The target here is a DUF3347 domain-containing protein from an unclassified Bacteriovorax (the chain shown may be one domain of it).

Target sequence: MKKYLVLVILACNFVFSTAAKERLALTKKVQTEVINALKVNEDLHASFFSYDGKNVELFAKKLNKSISNISDKKLAKLLKFAQGKLSDIKSSNDKDVNGQNYHIVSMALIHIINTYNVGPGYNAYSCPMVKKKWVQNSTKDSKVNNPYAAMMPHCGSKDSKF

Starting binder, an 81-residue minibinder and the first template: MRRRRASASSREEAALERFRRQTVQDFASLNRRNGSDGSASAAADVSMDEEIAAMIKDMDLDSLRFWYRALIQEQRERRAA

A model of the two together, with the target as the first chain:
């Protein structure tokens, strides 16, 4: 009994640090390349609102190309799987198929904005009703703009505070 | 000293390789474009799997852990729905 009490006390002394680590610096060049891709992602995000599969495919291709311009090798390797999912976004697909692929792409973008300093404004968002994530620039629009739920276009919450 | 290091390194290497292999299978499943009539070339399927495996093998461990956790989280959320 005493051994278990000591182990519990030691486990309680592992304070889960909720302090957000400072985001890692990028060179100015790489930061600009990432921000340019995030700007193109704003267009892809918006293309889901008045859903048109041709526009969704168009901006998925543009985002894919802008990601190819990112010169940092570590980021390029991280994003290669996301580029494959962007290539699977097609006007012939059902909206939910394109939305699922966009969710996977968004998880990679969220990982980047949480890990690296890409400036203020880009934040992670999620909606528990659709169980999907996306990125918005909070400084450009204060509303939550859910790209997946046409019937609940403002469902969600901001998950980061950059 | 050398046997101790080699054993720990060998165990870690085997665990990492198993994790990479499982991740390749899961990524290939998610990335596979499966709309063909089942006569879709088996060579094309093998080529896609090889491309994904090469991509994942070249990932650093942090990126691979991120993608594996993202896949597992997605599968859990789908089951909970």
């Amino acid at each position: 009994m005493k051994k278990y009490l000591v182990l519990v006390i030691l486990a309680c002394n592992f304070v889960f640090s909720t302090a957000a680590k400072e985001r890692l610096a990028l060179t100015k060049k790489v930061q600009t390349e990432v921000i340019n891709a995030l700007k193109v992602n704003e267009d892809l995000h918006a293309s889901f609102f008045s859903y048109d599969g041709k526009n969704v495919e168009l901006f998925a291709k543009k985002l894919n190309k802008s990601i190819s311009n990112i010169s940092d090798k570590k980021l390029a390797k991280l994003l290669k799987f996301a580029q494959g999912k962007l290539s699977d976004i097609k006007s012939s697909n059902d909206k939910d198929v394109n939305g699922q692929n966009y969710h996977i792409v968004s998880m990679a973008l969220i990982h980047i904005i949480n890990t690296y300093n890409v400036g203020p404004g880009y934040n992670a968002y999620s909606c528990p009703m659709v169980k999907k994530k996306w990125v918005q620039n909070s400084t450009k629009d204060s509303k939550v703009n859910n790209p997946y739920a046409a019937m609940m276009p403002h469902c969600g919450s901001k998950d980061s505070k950059f | 000293m050398r046997r101790r290091r080699a054993s720990a390194s060998s165990r870690e290497e085997a665990a990492l390789e198993r994790f990479r292999r499982q991740t390749v299978q899961d990524f290939a499943s998610l990335n596979r474009r499966n709309g063909s009539d089942g006569s879709a070339s088996a060579a094309a399927d093998v080529s896609m799997d090889e491309e994904i495996a090469a991509m994942i093998k070249d990932m650093d461990l942090d990126s691979l852990r991120f993608w594996y956790r993202a896949l597992i989280q997605e599968q859990r959320e789908r089951r909970a729905a």

Everything below, structures and effects alike, comes from computation on modelled interfaces; nothing has been measured at the bench.

Take Met59Glu first, in the loop between the binder's second and third helices. The Met59Glu mutant is predicted to bind the target less avidly than the template. Neither the methionine nor the glutamate has a reliable modelled position against the target, so contacts can't explain the drop. What is certain is the chemistry of the swap: a flexible, greasy side chain gives way to a negatively charged one. Losing that greasy character may be what hurts, but that is a guess. The template stays as it was.

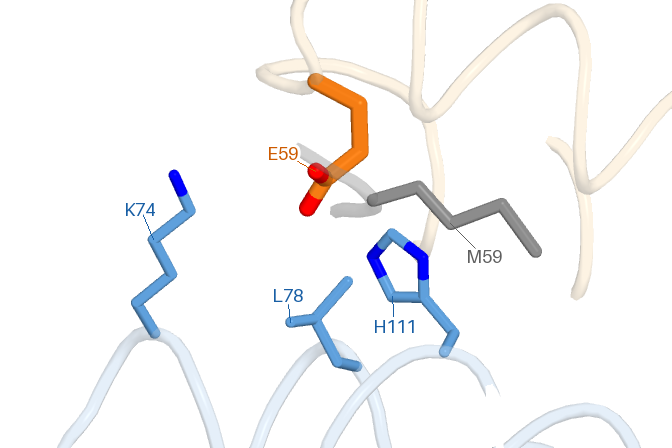
Met59Glu, with the old side chain in gray, the new one in orange and target residues Lys74, Leu78 and His111 in blue. Here and below, any dashes link polar atoms that lie close in one sampled model; the text follows the consensus of the predictions, so the two can differ.

Next is Leu30Arg, near the end of the binder's first helix. It seems that Leu30Arg, when placed in the template, is unfavorable to binding, at least as predicted. The model places neither side chain dependably against the target, so there is no lost contact to point at. The mutation trades an oily side chain for a long, positively charged one, and the leucine may matter to the binder itself more than to the target. The contacts can't settle that. The starting sequence remains the template.

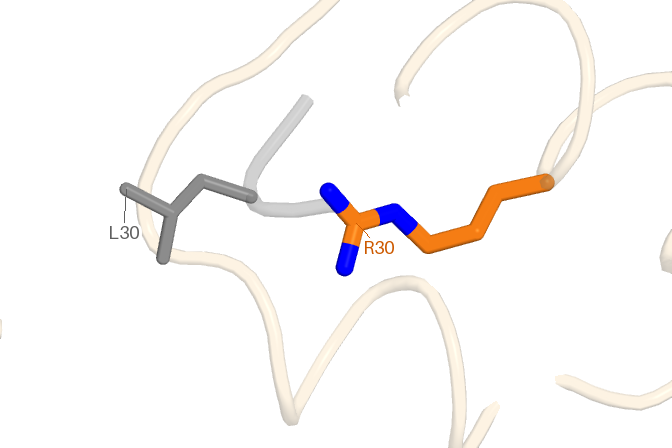
Leu30Arg, with the old binder laid onto the new pose and no target residue close enough to be drawn.

The same position also gets the other long, positive residue, Leu30Lys. In terms of binding, Leu30Lys is a predicted step backward from the template. Once more there is no trustworthy pose before or after, so the interface offers no explanation. Arginine and lysine share a positive charge and both lack leucine's purely greasy character, so the two results are consistent with position 30 preferring a hydrophobic residue. Leu30 stays.

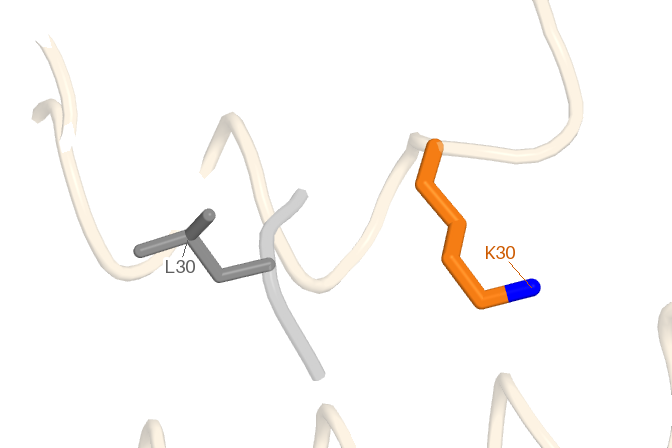
Leu30Lys, with the old binder laid onto the new pose and no target residue close enough to be drawn.

Now Glu51Arg, a charge reversal on the binder's second helix. The Glu51Arg mutant is predicted to bind the target far more avidly than the template. Before the mutation, Glu51 has no dependable modelled contact. Afterward, Arg51 forms a salt bridge with the target's Asp88, and its side chain hydrogen-bonds to the backbone of the target's Gly84. The likely reason is charge: arginine attracts Asp88, where glutamate would repel it. Glu51Arg is carried forward, and the template now has Arg51.

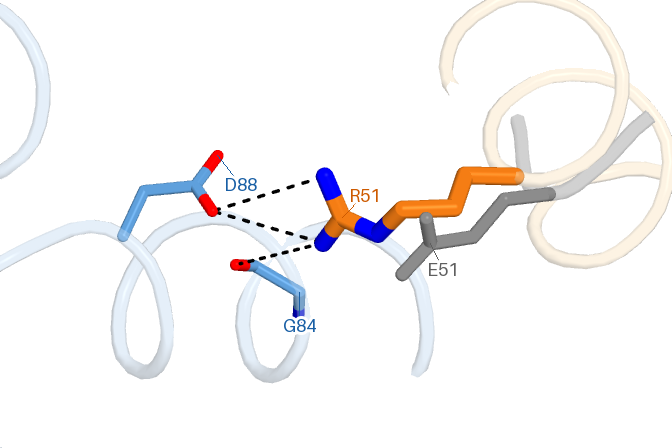
Glu51Arg, with target residues Gly84 and Asp88 drawn and the old binder laid onto the new pose.

Leu71Phe sits on the binder's third helix. It seems that Leu71Phe, when placed in the new template, is strongly unfavorable to binding in the predictions. Leu71 nestles against the target's Phe81 and Ile104, a greasy side chain among greasy neighbors. With phenylalanine there, the model no longer gives a reliable placement, and those contacts can't be counted on. Phenylalanine is just as hydrophobic in character, so the problem is probably its bulk and shape rather than its polarity. Leu71 is kept.

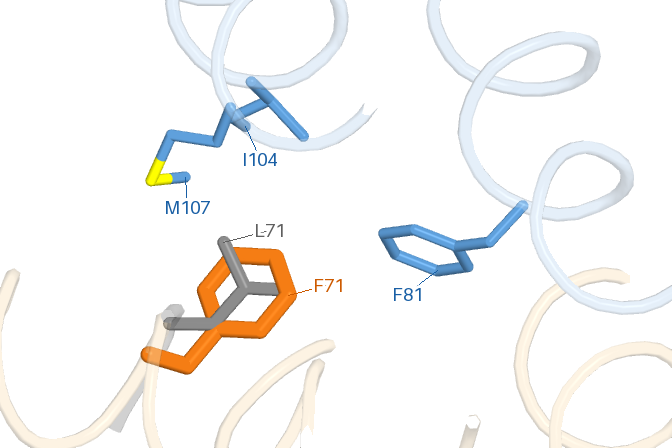
Leu71Phe, shown with target residues Phe81, Ile104 and Met107.

Ile52Asp is next door to Arg51 on the second helix. In terms of binding, Ile52Asp is a predicted improvement over the template. Ile52 makes no lasting contact with the target. Asp52 forms a salt bridge with the target's Lys85 and rests against Phe81, though it also sits near Asp88, which carries the same negative charge. Elsewhere, Arg51 now packs against Gly84, while the binder's Trp67 loses its packing on Leu78 and Arg78 moves away from Lys131 and Lys132. The new attraction to Lys85 plausibly outweighs the repulsion from Asp88. The mutation is carried forward, so the template now has Arg51 and Asp52.

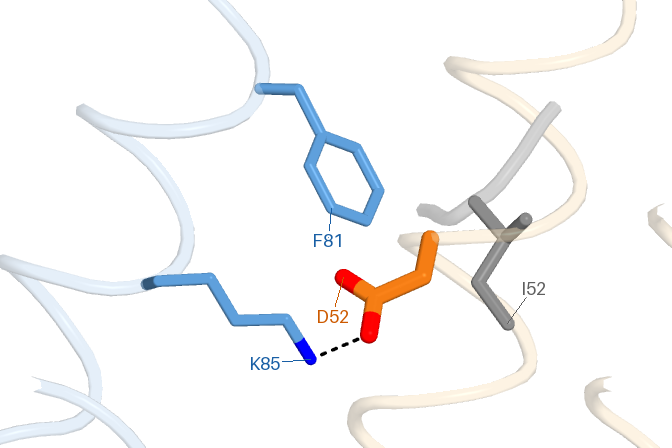
Ile52Asp, shown with target residues Phe81 and Lys85.

Asp62Glu, at the start of the third helix, lengthens a side chain without changing its charge. The Asp62Glu mutant is predicted to bind the target about as well as the template does. Asp62 has a salt bridge with the target's Lys74. Glu62 keeps it and adds some packing against the same lysine, while the binder's pose shifts a little. An acid of either length seems able to satisfy Lys74, which would explain the flat result. The template keeps Asp62.

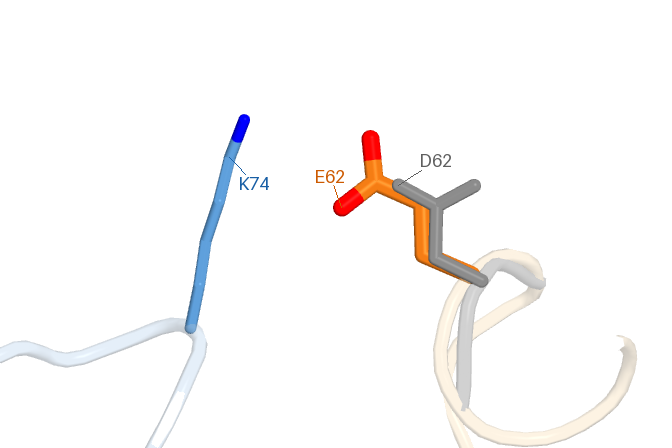
Asp62Glu, shown with target residue Lys74.

One residue along is Ser63Gln. It seems that Ser63Gln, when placed in the template, is unfavorable to binding, again as a prediction. Ser63 is a small residue sitting against the target's Leu78. Gln63 reaches Lys77 instead, packing on it and hydrogen-bonding to its backbone through the side chain. The pose shifts, the binder's Arg78 picks up packing on Lys131, and Asp62 loses its salt bridge with Lys74. So a new hydrogen bond is not enough here; the larger side chain may be forcing a less favorable fit. Ser63 stays.

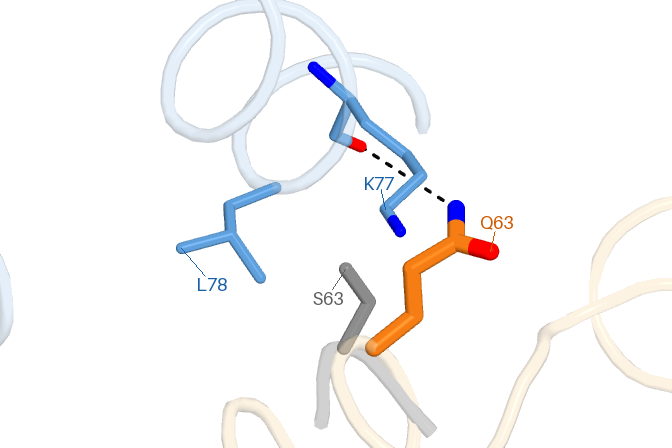
Ser63Gln, shown with target residues Lys77 and Leu78.

Phe66Gly removes a whole aromatic side chain from the third helix. In terms of binding, Phe66Gly is predicted to be a large step backward from the template. Phe66 packs against the target's Leu78, Ala108 and His111. Glycine has no side chain to replace any of that, and the model no longer places the residue with confidence. Losing the hydrophobic bulk is the probable cause, although glycine also tends to loosen helices, so the two effects can't be separated. Phe66 is retained.

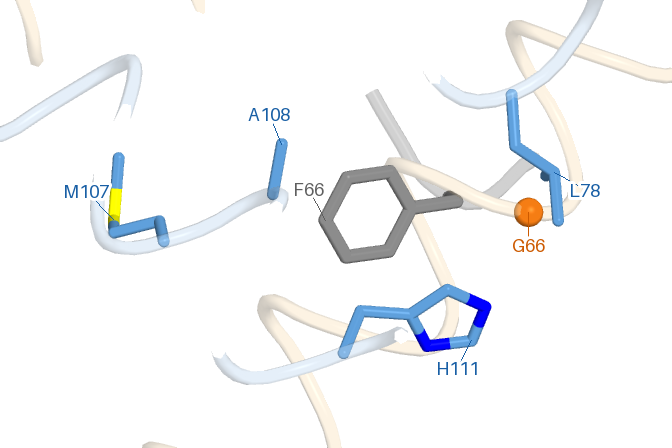
Phe66Gly, shown with target residues Leu78, Met107, Ala108 and His111.

Phe27Tyr, on the first helix, adds a single hydroxyl group to an aromatic ring. The Phe27Tyr mutant is predicted to bind the target more avidly than the template. Phe27 packs against the target's Phe81. Tyr27 keeps that packing and gains a hydrogen bond to Lys85, and the binder's Arg78 also comes to rest on Lys131. The simplest inference is that tyrosine retains the aromatic contact while offering a polar group to the lysine. It is carried forward, so the template now has Tyr27, Arg51 and Asp52.

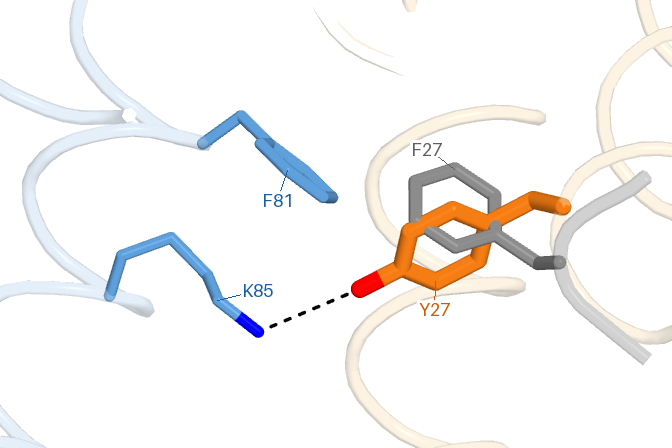
Phe27Tyr, shown with target residues Phe81 and Lys85.

Trp67Tyr changes a large aromatic residue in the middle of the third helix. It seems that Trp67Tyr, when placed in the template, is unfavorable to binding by prediction. Trp67 packs on the target's Phe81, Ala82, Ile104 and Ala108, and its side chain hydrogen-bonds to the backbone of Leu78. Tyr67 preserves all of these and adds a hydrogen bond to the backbone of Ala82, so the local contact list doesn't explain the loss. The pose does shift, though. The binder's Tyr27 loses its hydrogen bond to Lys85, Met55 its packing on Gly84 and Asp62 its packing on Lys74. Ala70 gains packing on His103 and Ile104, and Gln73 a hydrogen bond to the backbone of Val130. Tyrosine's smaller ring may fill the site less well. Trp67 stays.

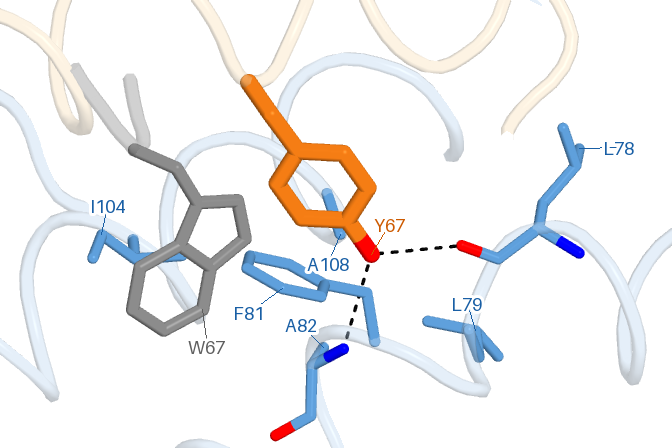
Trp67Tyr, with target residues Leu78, Leu79, Phe81, Ala82, Ile104 and Ala108 drawn and the old binder laid onto the new pose.

Trp67Phe tests the same position with a ring that has no polar group. In terms of binding, Trp67Phe is predicted to be a large step backward from the template. Phe67 keeps only the packing on Phe81; the hydrogen bond to Leu78's backbone and the contacts with Ala82, Ile104 and Ala108 disappear. The pose shifts too, costing Tyr27 its bond to Lys85, Arg51 a hydrogen bond to Ser87 and Met55 its packing on Gly84. New contacts appear from Tyr27 to Ile104, Asp60 to Lys77 and Leu71 to Met107, without making up the difference. Phenylalanine is both smaller than tryptophan and unable to hydrogen-bond through its side chain, which fits the larger drop. The template is unchanged.

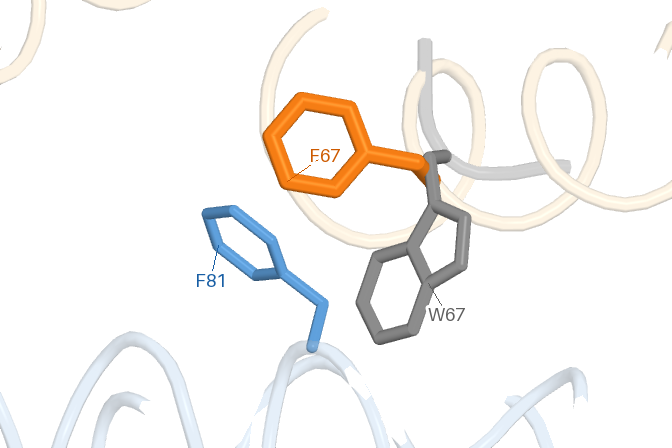
Trp67Phe, with target residue Phe81 drawn and the old binder laid onto the new pose.

Back to position 63, this time with Ser63Ala. The Ser63Ala mutant is predicted to bind the target about as well as the template does. In this template, Ser63 packs on Leu78 and its side chain hydrogen-bonds to that residue's backbone. Ala63 keeps the packing but cannot make the bond. Meanwhile, the binder's Asp58 gains a salt bridge and a backbone hydrogen bond to Lys77, and Met48 loses its packing on Asp88. Those gains may offset the lost bond; either way, a small residue is tolerated. Ser63 remains in the template.

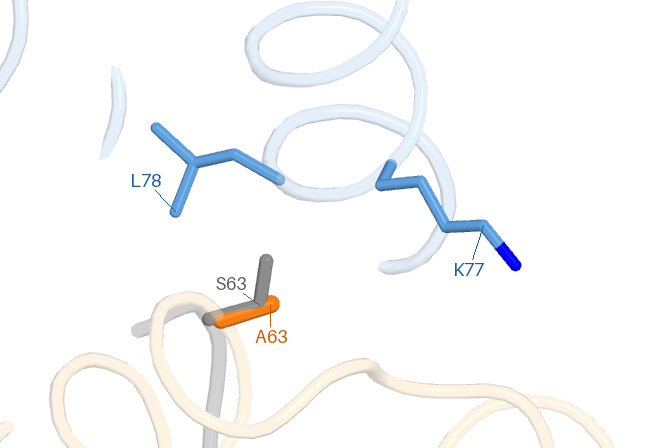
Ser63Ala, shown with target residues Lys77 and Leu78.

Ala81Met is at the binder's very last residue, in a loose tail. It seems that Ala81Met, when placed in the template, is inconsequential for binding, according to the model. Ala81 only grazes the target's Lys131, and Met81 does no more than that. The extra greasy length finds nothing substantial to rest on, so a flat result is unsurprising. Ala81 is kept.

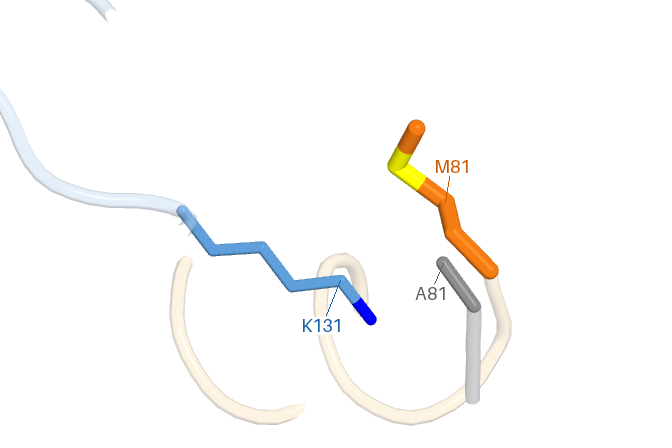
Ala81Met, shown with target residue Lys131.

Asp62Glu comes up again, now with Tyr27 in the template. In terms of binding, Asp62Glu is predicted to be neither a gain nor a loss relative to the template. Asp62 both packs on Lys74 and forms a salt bridge with it; Glu62 keeps the salt bridge but not the packing. That agrees with the earlier result: the negative charge is preserved, and the extra length seems to matter little. Asp62 stays.

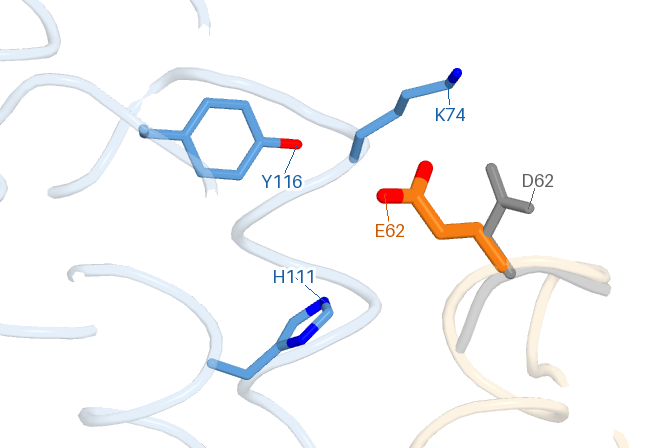
Asp62Glu in the Tyr27 template, shown with target residues Lys74, His111 and Tyr116.

Tyr27Arg replaces the first helix's aromatic residue with a positive charge. The Tyr27Arg mutant is predicted to bind the target less avidly than the template. Tyr27 packs on Phe81 and hydrogen-bonds to Lys85, whereas Arg27 holds no lasting contact with the target. The binder's Met48 also loses its packing on Asp88, and Met55 its packing on Gly84. Arginine lacks the aromatic ring and shares Lys85's positive charge, so it is a doubtful match for this spot. Tyr27 stays.

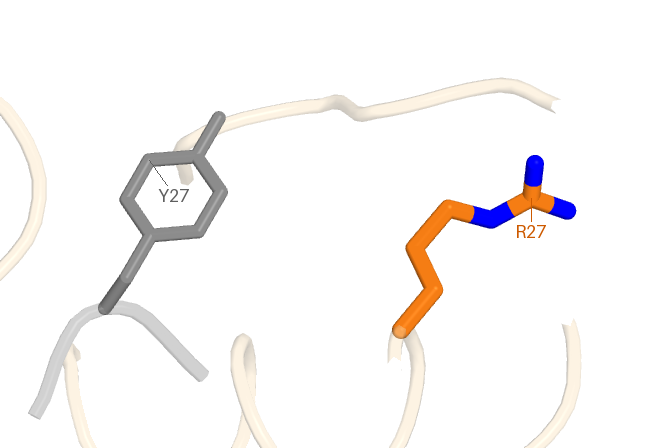
Tyr27Arg, with the old binder laid onto the new pose and no target residue close enough to be drawn.

The best design overall is therefore the template with Phe27Tyr, Glu51Arg and Ile52Asp, predicted to bind far better than the starting sequence: MRRRRASASSREEAALERFRRQTVQDYASLNRRNGSDGSASAAADVSMDERDAAMIKDMDLDSLRFWYRALIQEQRERRAA

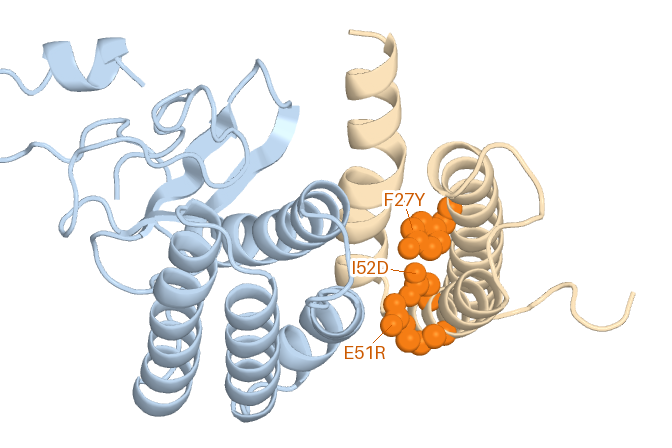
The whole final complex, with the target in pale blue, the binder in pale orange and the side chains that differ from the start as orange spheres.

So what does this target want from a binder? The predictions favor a greasy core with well-placed charges around it. On the third helix, keep tryptophan at 67, where both smaller aromatics do worse, and leucine at 71, where phenylalanine does much worse. Position 66 needs a real side chain; phenylalanine suits it, though only glycine has been tried instead. Together these three cover Phe81, Leu78, Ile104 and Ala108 on the target.

Around that core, match the charges. Position 51 favors a positive residue facing Asp88, and position 52 a negative one facing Lys85. Position 62 accepts either acid opposite Lys74. Position 27 favors an aromatic ring, best with a hydroxyl group near Lys85, and arginine is a poor substitute. Keep position 63 small: serine and alanine look equivalent, while glutamine costs binding despite its new hydrogen bond.

Avoid charge at positions 30 and 59 as well, though with less certainty about why, since those mutants have no dependable pose. In the final model Met59 does pack on Phe81, which at least fits a preference for a greasy residue there. The tail at 81 offers little to work with. Met48, Met55, Ile56, Ala70, Glu74 and Arg78 also touch the target in the final model, but none has been mutated, so their individual importance remains open.